# Reading an antibody interface with an FeS cluster biogenesis protein

The target is an FeS cluster biogenesis domain-containing protein from Eubacterium ventriosum, possibly one domain of it. The binder is an antibody Fv with a heavy chain (HC) and a light chain (LC), each numbered sequentially. Every structure and outcome here is a prediction, and none rests on measurement.

Target sequence: MNIVEAKKLLDDAVKNERVVIFRLRNSSGKNLDVSFNGKITQVQVSENNITIYTTNEDDLVSFDYDYINGTNGKDYSKINFNTNDICLTVNIKH

Starting design: VH: DVQLQQSGAELVRPGASVKLSCKASGYIFKYNQIHWVKQTPVHGLEWIGAIFLYIGDTAYSQKFKGKATKTADKSSSTAYMELRSLTSEDSAVYYCTILQPGYDGLEYWGQGTLVTVSS VL: DIVMTQSPKSMSMSVGERVTLSCKASENIGDYVSWYQQKPEQSPKLLIYGASTRHTGVPDRFTGSGSATDFTLTLSSVQAEDLADYYCGQFFKEPGTFGAGTKLELK

The two are predicted to dock like this:
């Protein structure tokens, strides 16, 4: 999965008002493991960054990543934005 | 039904500053960004940056960092752009425009503001 | 920054001719290209977004196509009112960027 595919999945979620689940965790999953959900309203891509806006105007997720992987599944799509230390996962429920 | 009304033409001296306005009316999505675009005959259309009307979050093209400052007044649905330390290179038509979420086209455009910097 | 390269720079044609305008992106942007028409003394107007979707009120003679890096705008039968500058642009990746434009002129 590349950034073009990731942005398309996220923008499809914006258009269809889908619920997404964010999960932020470190490599081991022992020190940091945060999860929350909501509707996303806009997606911005910049050089090695993804910024995702939510329904609350004060809420956004901005993440600098090194590489992307994930799956485009039948019931869920999963997008991982990875660094050496931390991963942001976005699960999109179809 | 969305309309963008921009402030009138400006004739200014080098070294001055100018503050341009863009008022949005009609059906306005609270999550829309206001984008600013510069147009000259030599360089064509150049993106300056964007602002959210409500959260004030901004993005700038690297070329315009330090030249342009964007603000917004959410109570009046008005975006502002201040251009500082004007030179002849800043003479242009400046547009405000709205990006629709998820489509990434610039759907609504203001009428443009002509800025002329003249000695 | 993503560079958008348009060709030709200008084109002269007669009413009723088929015209094809080219726009090339310096990296893969999927279908995240938009086309704008600007008539003299007017603001740009959105024609096409998502490479191929016509904006509301755009005549059928305008057709957008392409993906990844190579995009085209085709006018199947040019009309006199189509005399304008045409720009492609991308807002897939910040900073947003535009092509230099193609000027359509009447012979």
């Amino acid at each position: 999965m590349n950034i073009v595919e990731a942005k398309k999945l996220l923008d499809d979620a914006v258009k269809n008002e889908r619920v997404v689940i964010f999960r932020l965790r470190n490599s081991s999953g022992k020190n940091l493991d945060v999860s929350f959900n909501g509707k996303i309203t806009q997606v911005q891509v910049s050089e090695n960054n993804i910024t995702i806006y939510t329904t609350n105007e004060d809420d956004l997720v901005s993440f600098d990543y090194d590489y992307i992987n994930g799956t485009n599944g039948k019931d869920y799509s999963k997008i991982n934005f990875n660094t050496n230390d931390i991963c942001l996962t976005v699960n999109i429920k179809h | 039904d969305v309309q963008l009304q921009q402030s009138g033409a400006e004739l200014v001296r080098p070294g001055a500053s100018v503050k341009l306005s863009c008022k949005a009316s009609g059906y306005i999505f609270k999550y829309n960004q206001i984008h600013w675009v510069k147009q000259t005959p030599v360089h064509g259309l150049e993106w300056i940056g964007a602002i959210f009307l409500y959260i004030g979050d901004t993005a700038y093209s690297q070329k315009f960092k330090g030249k342009a400052t964007k603000t917004a007044d959410k109570s009046s649905s008005t975006a502002y752009m201040e251009l500082r330390s004007l030179t002849s290179e800043d003479s242009a038509v400046y547009y405000c425009t709205i990006l629709q979420p998820g489509y990434d086209g610039l759907e609504y455009w203001g009428q443009g503001t002509l800025v002329t910097v003249s000695s | 920054d993503i560079v958008m390269t348009q060709s030709p720079k200008s084109m002269s044609m007669s009413v009723g001719e088929r015209v094809t305008l080219s726009c090339k992106a310096s990296e893969n942007i999927g279908d995240y290209v938009s086309w704008y028409q600007q008539k003299p003394e007017q603001s740009p107007k959105l024609l096409i977004y998502g490479a191929s979707t016509r904006h509301t009120g755009v005549p059928d003679r305008f057709t957008g196509s392409g993906s990844a890096t190579d995009f085209t705008l085709t006018l199947s039968s040019v009309q006199a009112e189509d005399l304008a500058d045409y720009y492609c642009g991308q807002f897939f990746k910040e900073p947003g960027t535009f092509g230099a434009g193609t000027k359509l002129e009447l012979k």

The light chain sits against a target helix. LC Tyr32 lies on Lys7, Lys8 and Asp11, LC Asp31 pairs with Lys8, and LC Phe92 covers Ile3, Val4 and Lys7. LC Lys93 and Glu94 follow the target's Gln44 to Glu47, from strand into loop. The heavy chain's first two binding loops meet Thr41, Gln42, Tyr53, Thr55 and Glu57, while HC Tyr103 reaches Lys15.

Each round is compared with the reference, the best design so far, initially this one.

## Round 1

What does the charge reversal LC K93E in CDR-L3 do?

Result: It is predicted to weaken binding. Glutamate still rests on the target's Val45 and Ser46, but lysine's salt bridge to Glu47 disappears. An acid probably makes a poor neighbour for that acidic loop residue.

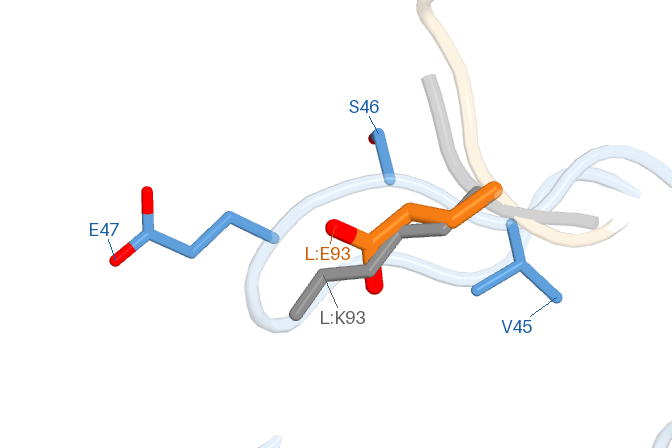
LC K93E beside target Val45, Ser46 and Glu47, with the old side chain gray, the new one orange and the target blue. Only one of the repeated predictions is pictured each time, with dashes for its possible hydrogen bonds; the text counts only contacts that most of the models share.

## Round 2

How does LC Y32E in CDR-L1 fare?

Result: The variant is expected to be a much weaker binder, and no reliable binding position emerges. Tyrosine lies against the target's Lys7, Lys8 and Asp11 and hydrogen-bonds to Asp11. Glutamate might seem to suit the lysines, but it removes the ring and likely brings negative charge near Asp11.

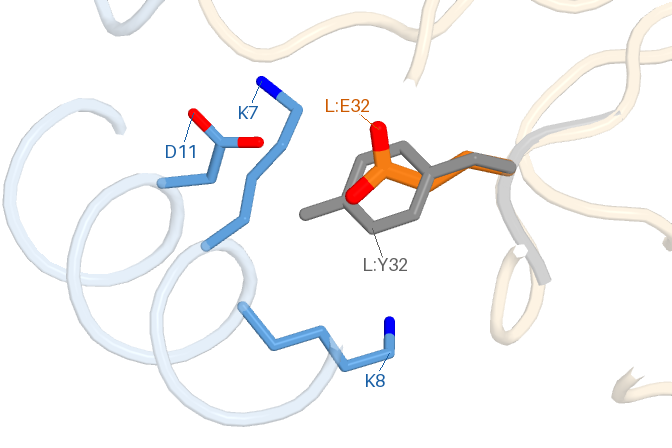
LC Y32E, overlaid on the reference pose, with target Lys7, Lys8 and Asp11.

## Round 3

What happens when HC F52M joins LC I29D, D31L and Y32H?

Result: The combination comes out far behind in the prediction, without a dependable placement. It replaces the rings that meet the target's Tyr53 and Asp11, and removes the acid paired with Lys8. Any of these could matter, as could putting a charge at hydrophobic LC position 29.

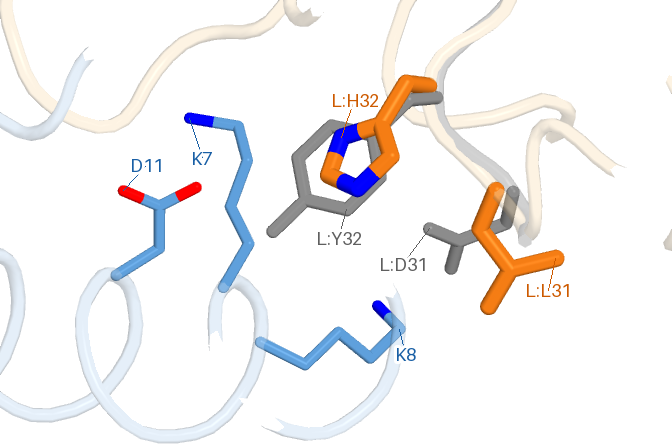
LC Y32H and D31L, superimposed on the reference pose, near target Lys7, Lys8 and Asp11.

## Round 4

What follows from HC D104N with LC G30D, Y32K and E94Y?

Result: The set is predicted to be strongly deleterious, leaving the complex uncertain. Lysine at LC position 32 could complement the target's Asp11, but would sit near Lys7 and Lys8. Losing tyrosine is a plausible cause, given round 2, although LC Glu94's side-chain hydrogen bond to Gln44 is also given up.

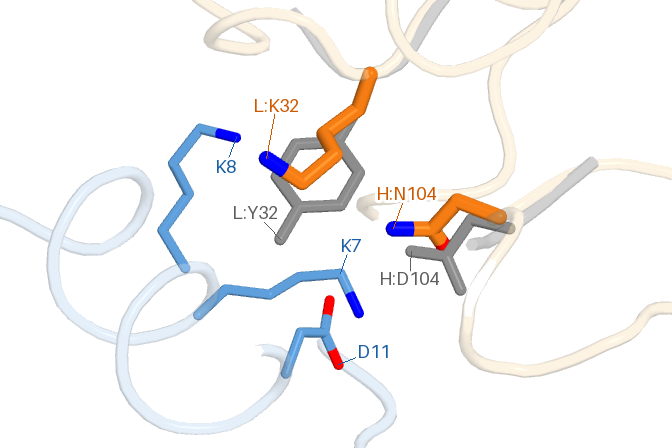
LC Y32K and HC D104N, laid onto the reference pose, with target Lys7, Lys8 and Asp11.

## Round 5

What does a larger ring, HC Y54W, do in CDR-H2?

Result: The substitution is predicted to be neutral and is not kept. Tyrosine rests on the target's Glu57, whereas tryptophan only grazes Glu57 and Asp58. HC Ile55 gains contact with Asp58, but HC Tyr31 loses Thr41 and HC Phe52 loses Gln42. The extra bulk seems merely to redistribute contact.

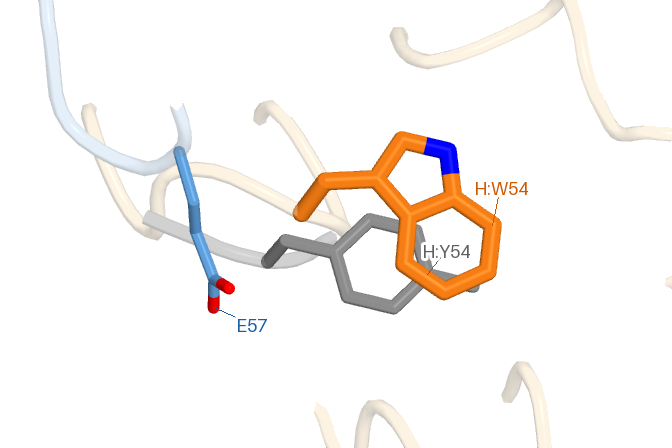
HC Y54W next to target Glu57.

## Round 6

How do HC K30L and Y31T fare with LC D31E and F92W?

Result: Together they are predicted to weaken binding greatly, and the antibody cannot be placed with confidence. Threonine removes the HC ring lying on the target's Thr41 and Thr55. Tryptophan may crowd Ile3, Val4 and Lys7, and glutamate lengthens Lys8's partner. These effects cannot be separated.

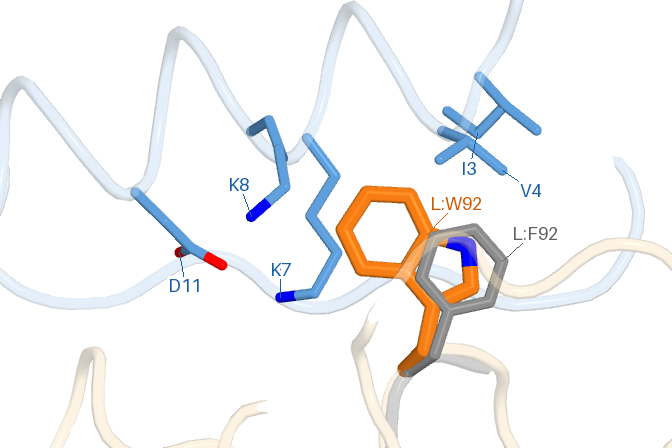
LC F92W, overlaid on the reference pose, among target Ile3, Val4, Lys7, Lys8 and Asp11.

## Round 7

What is the effect of HC D57H in CDR-H2?

Result: It is predicted to be beneficial, and the variant becomes the reference. Aspartate hydrogen-bonds to the target's Tyr53, while histidine only brushes Tyr53 and Leu60. These contacts hardly explain the gain. Perhaps a largely neutral ring suits this partly hydrophobic patch better than a charge.

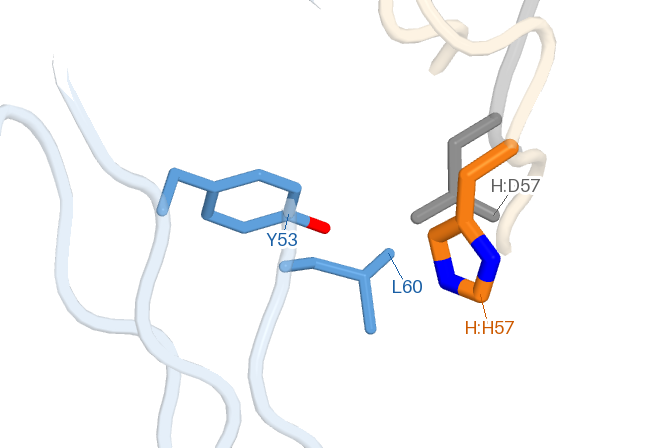
HC D57H beside target Tyr53 and Leu60.

## Round 8

What comes of HC F52T, Q100I and P101R with LC F92Y?

Result: This design is expected to be a far weaker binder. HC Thr52 still meets the target's Tyr53, and LC Tyr92 trades Ile3 for Val45. HC Ile100 makes no lasting contact, and HC Arg101 skims the surface around Val14 and Lys15. Such modest changes leave the large drop unexplained, though removing proline may loosen CDR-H3.

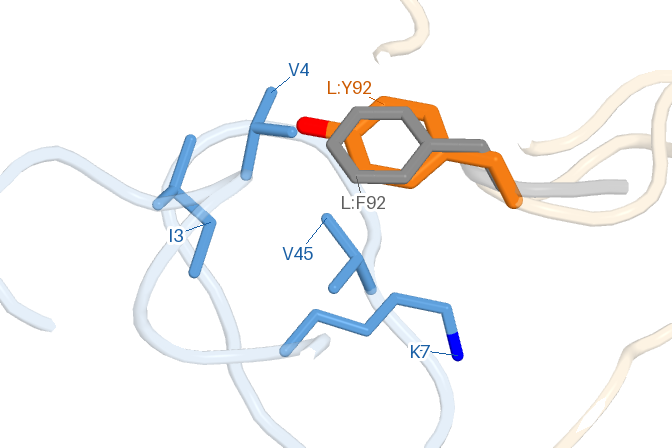
LC F92Y with target Ile3, Val4, Lys7 and Val45.

## Round 9

How does the design respond to HC F52D, L99R, G102D and Y103F?

Result: The prediction puts it far behind. HC Asp52 loses the target's Tyr53, and HC Arg99 brings positive charge near Lys7. HC Asp102 now meets Lys15, but HC Phe103 leaves it. The antibody shifts, and a new hydrogen bond from HC His57 to the backbone of target Glu57 apparently cannot compensate.

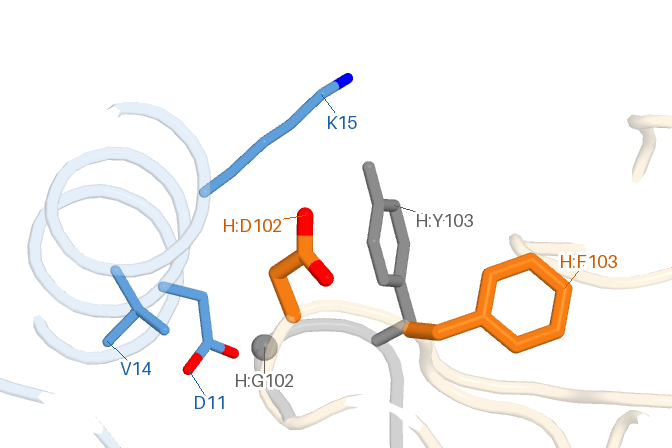
HC G102D and Y103F near target Asp11, Val14 and Lys15.

## Round 10

What do HC Q33E, I55N and H57D do alongside LC E94I?

Result: They are predicted to weaken binding. Several polar contacts appear: HC Glu33 with the target's Gln42, HC Asp57 with Tyr53, and HC Lys74 with Glu57. However, HC Asn55 loosens contact with Tyr53, LC Ile94 cannot hydrogen-bond to the Gln44 side chain, and LC Lys93 loses its bridge to Glu47. Undoing round 7 probably contributes too.

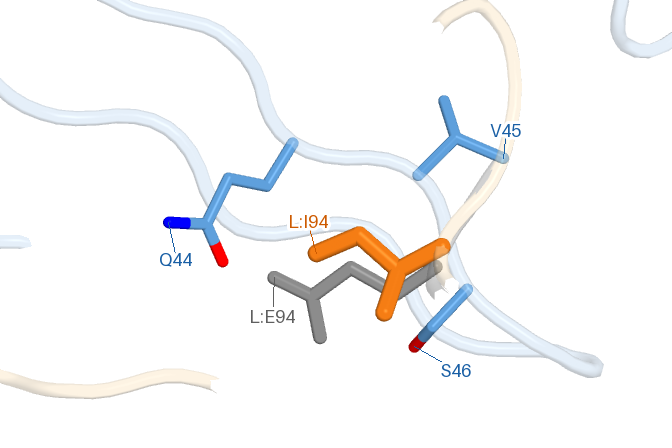
LC E94I along target Gln44, Val45 and Ser46.

## Round 11

Where do HC F52Y, L99Q and D104F with LC Y32F leave the design?

Result: It comes out far behind in the prediction. LC Phe32 keeps a ring against the target's Lys7 and Lys8, but has no hydroxyl for Asp11. HC Tyr52 moves from Tyr53 to Gln42, and HC Tyr103 loses Lys15. HC Gln99 and Phe104 make no lasting contact. The missing hydroxyl is a reasonable suspect, but is not tested alone.

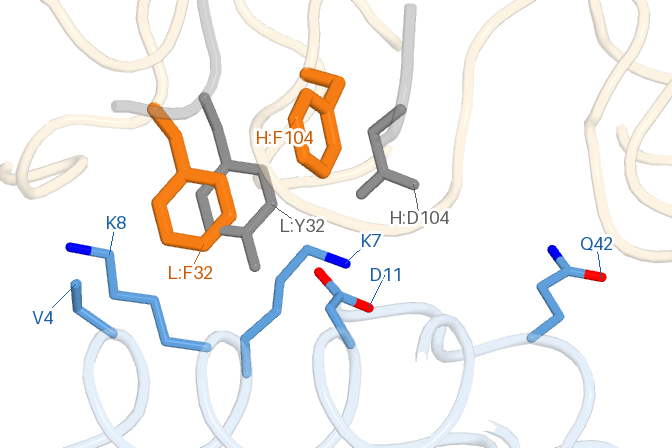
LC Y32F and HC D104F with target Val4, Lys7, Lys8, Asp11 and Gln42.

## Round 12

What happens with HC F52L, Y54F and I55N plus LC F92Y?

Result: A much weaker binder is expected, with no trustworthy pose. Both HC residues resting on the target's Tyr53 change, as do the rings on Glu57 and Ile3. Like round 8, this round removes the ring at HC position 52 and adds a hydroxyl at LC position 92, so either or both could be costly.

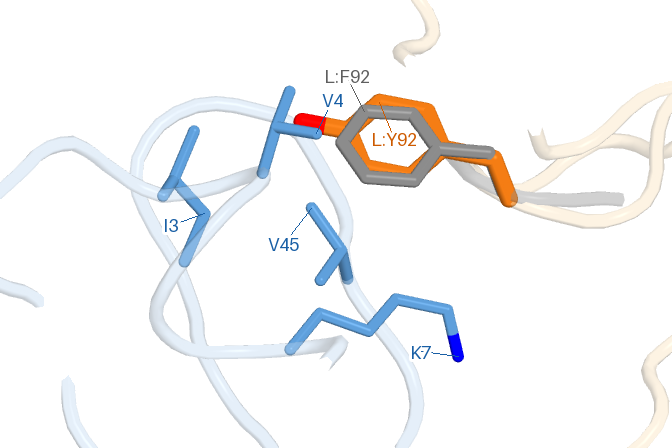
LC F92Y, superimposed on the reference pose, beside target Ile3, Val4, Lys7 and Val45.

## Round 13

How do HC I55N and H57D combine with LC K93R and E94I?

Result: The combination is predicted to be deleterious. LC Arg93 keeps the positive charge, yet forms no salt bridge with the target's Glu47. LC Ile94 retains the backbone hydrogen bond to Val45 but loses the bond to Gln44. HC Asn55 only grazes Tyr53, and HC Asp57 contacts it without its earlier hydrogen bond. Matching charge evidently does not guarantee a pairing.

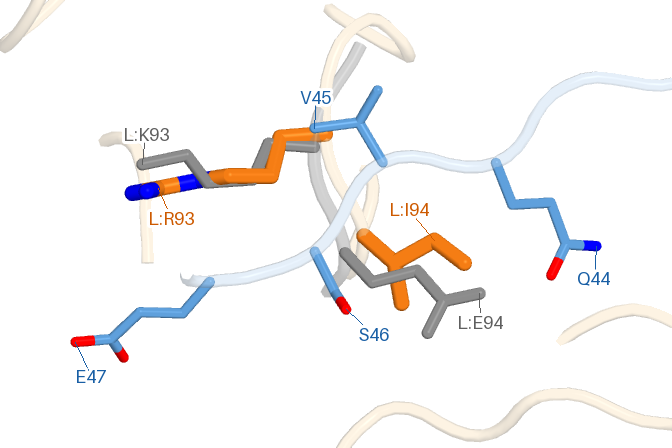
LC K93R and E94I along target Gln44, Val45, Ser46 and Glu47.

## Round 14

What follows from HC F29Y, I55N and E107A with LC E94Y?

Result: They are predicted to strengthen binding, and all enter the reference. HC Asn55 trades the target's Tyr53 for Glu57, hydrogen-bonding to its backbone. LC Tyr94 lies on Gln44 and preserves the backbone bond to Val45. Hydrogen bonds also form from HC Gln33 to Gln44 and from HC Tyr31 to the Thr55 backbone. HC Tyr29 grazes Thr41, while HC Ala107 makes no steady contact. Both I55N and E94Y occur in earlier losing sets, so their companions appear to matter.

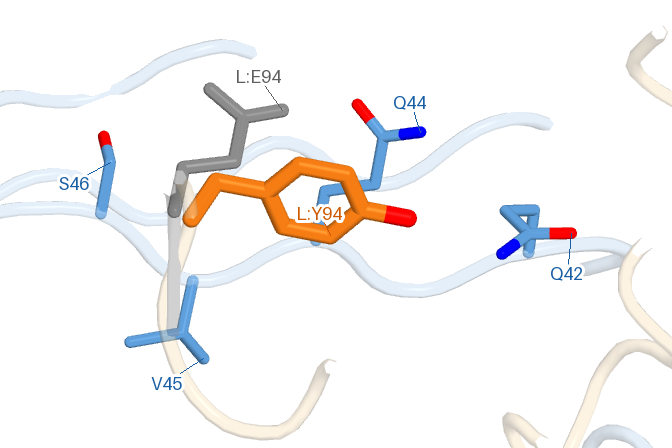
LC E94Y with target Gln42, Gln44, Val45 and Ser46.

## Round 15

What do HC F52Y, Y54F, L99Q and G105N do together?

Result: The variant comes out ahead in the prediction and becomes the reference. HC Tyr52 keeps the target's Tyr53, adds Gln42 and hydrogen-bonds to Thr41. HC Phe54 settles across Thr55, Asn56 and Glu57, where tyrosine only brushed Glu57. HC Gln99 and Asn105 make little or no contact.

HC Asn55 reaches Tyr53 and LC Tyr32 bonds to the Lys8 backbone, although the bonds that HC Tyr31 and Gln33 just gained are lost. A closer CDR-H2 fit may explain the gain. F52Y and L99Q also appear in round 11, whose loss may therefore stem from its other substitutions.

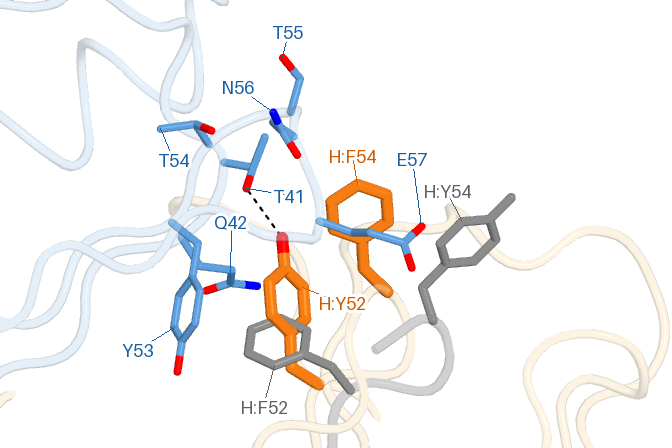
HC F52Y and Y54F against target Thr41, Gln42 and Tyr53 through Glu57.

## Round 16

How do HC F54A and G102R fare with LC D31N and Y32L?

Result: The variant is expected to be a weaker binder. HC Ala54 gives up most of the ring's contact with the target loop. LC Asn31 loses the salt bridge to Lys8, and LC Leu32 retains only Lys7, without tyrosine's hydrogen bonds. HC Arg102 gains Val14, Lys15 and Glu17, and HC Lys30 pairs with Glu57, but these additions seem insufficient.

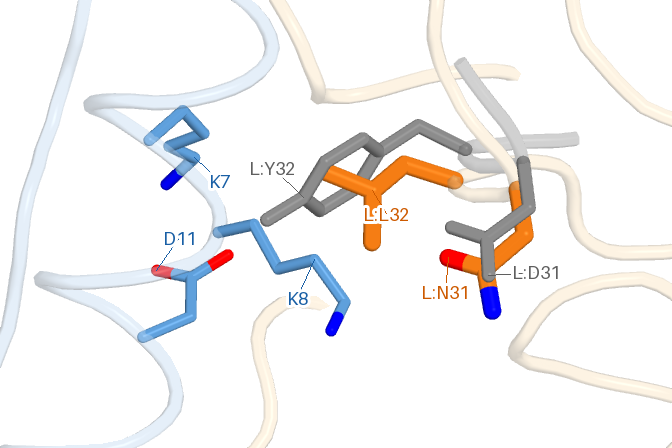
LC Y32L and D31N beside target Lys7, Lys8 and Asp11.

## Round 17

What comes of HC Y52K with LC G30R, Y32D and Y94L?

Result: Binding is predicted to weaken sharply, and no convincing complex is found. The set removes the tyrosines facing the target's Tyr53, Asp11 and Gln44. Aspartate at LC position 32 plausibly repeats the problem of round 2, though the other substitutions may share the cost.

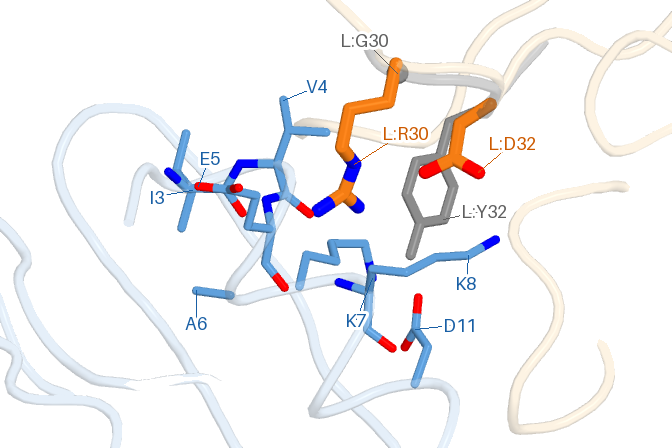
LC Y32D and G30R, overlaid on the reference pose, with target Ile3 through Lys8 and Asp11.

## What this target wants

The best design comes from round 15. It is predicted to be a far stronger binder than the start, with a confidently modelled interface. It carries HC F29Y, F52Y, Y54F, I55N, D57H, L99Q, G105N and E107A, plus LC E94Y.

Final design: VH: DVQLQQSGAELVRPGASVKLSCKASGYIYKYNQIHWVKQTPVHGLEWIGAIYLFNGHTAYSQKFKGKATKTADKSSSTAYMELRSLTSEDSAVYYCTIQQPGYDNLAYWGQGTLVTVSS VL: DIVMTQSPKSMSMSVGERVTLSCKASENIGDYVSWYQQKPEQSPKLLIYGASTRHTGVPDRFTGSGSATDFTLTLSSVQAEDLADYYCGQFFKYPGTFGAGTKLELK

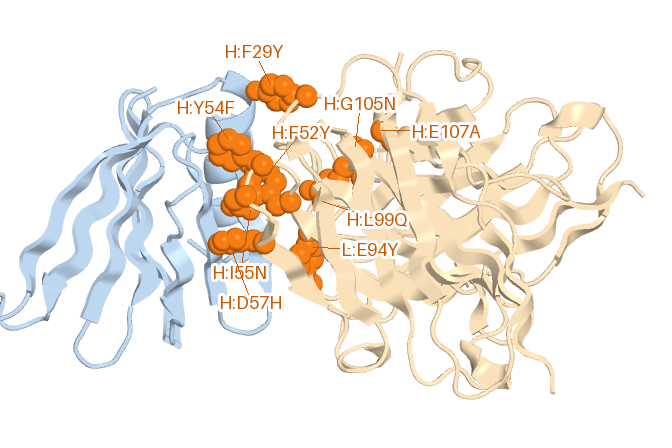
The final complex, with the target pale blue, the binder pale orange and side chains that differ from the start as orange spheres.

On the target helix, the predictions favor tyrosine at LC position 32, with its ring against Lys7 and Lys8 and its hydroxyl on Asp11. Every design replacing it falls behind, although only glutamate is tested alone. LC Phe92 covers Ile3 and Val4, LC Asp31 and HC Asp104 pair with Lys8 and Lys7, and HC Tyr103 meets Lys15.

Along the strands and loops, they favor LC Lys93 opposite the target's Glu47 and HC His57 over aspartate beside Tyr53 and Leu60, each supported by a single substitution. Support is less direct for HC Tyr31 and Tyr52 around Thr41 and Gln42, HC Phe54 on the Thr55 loop, HC Asn55 by Tyr53, and LC Tyr94 on Gln44 with its backbone bonded to Val45.

The predictions argue against acids at LC positions 32 and 93 or HC position 57 and, more tentatively, against losing the ring at HC position 52 or altering LC Phe92. Overall, they favor aromatic side chains spread across this polar surface, with charges where a partner is within reach.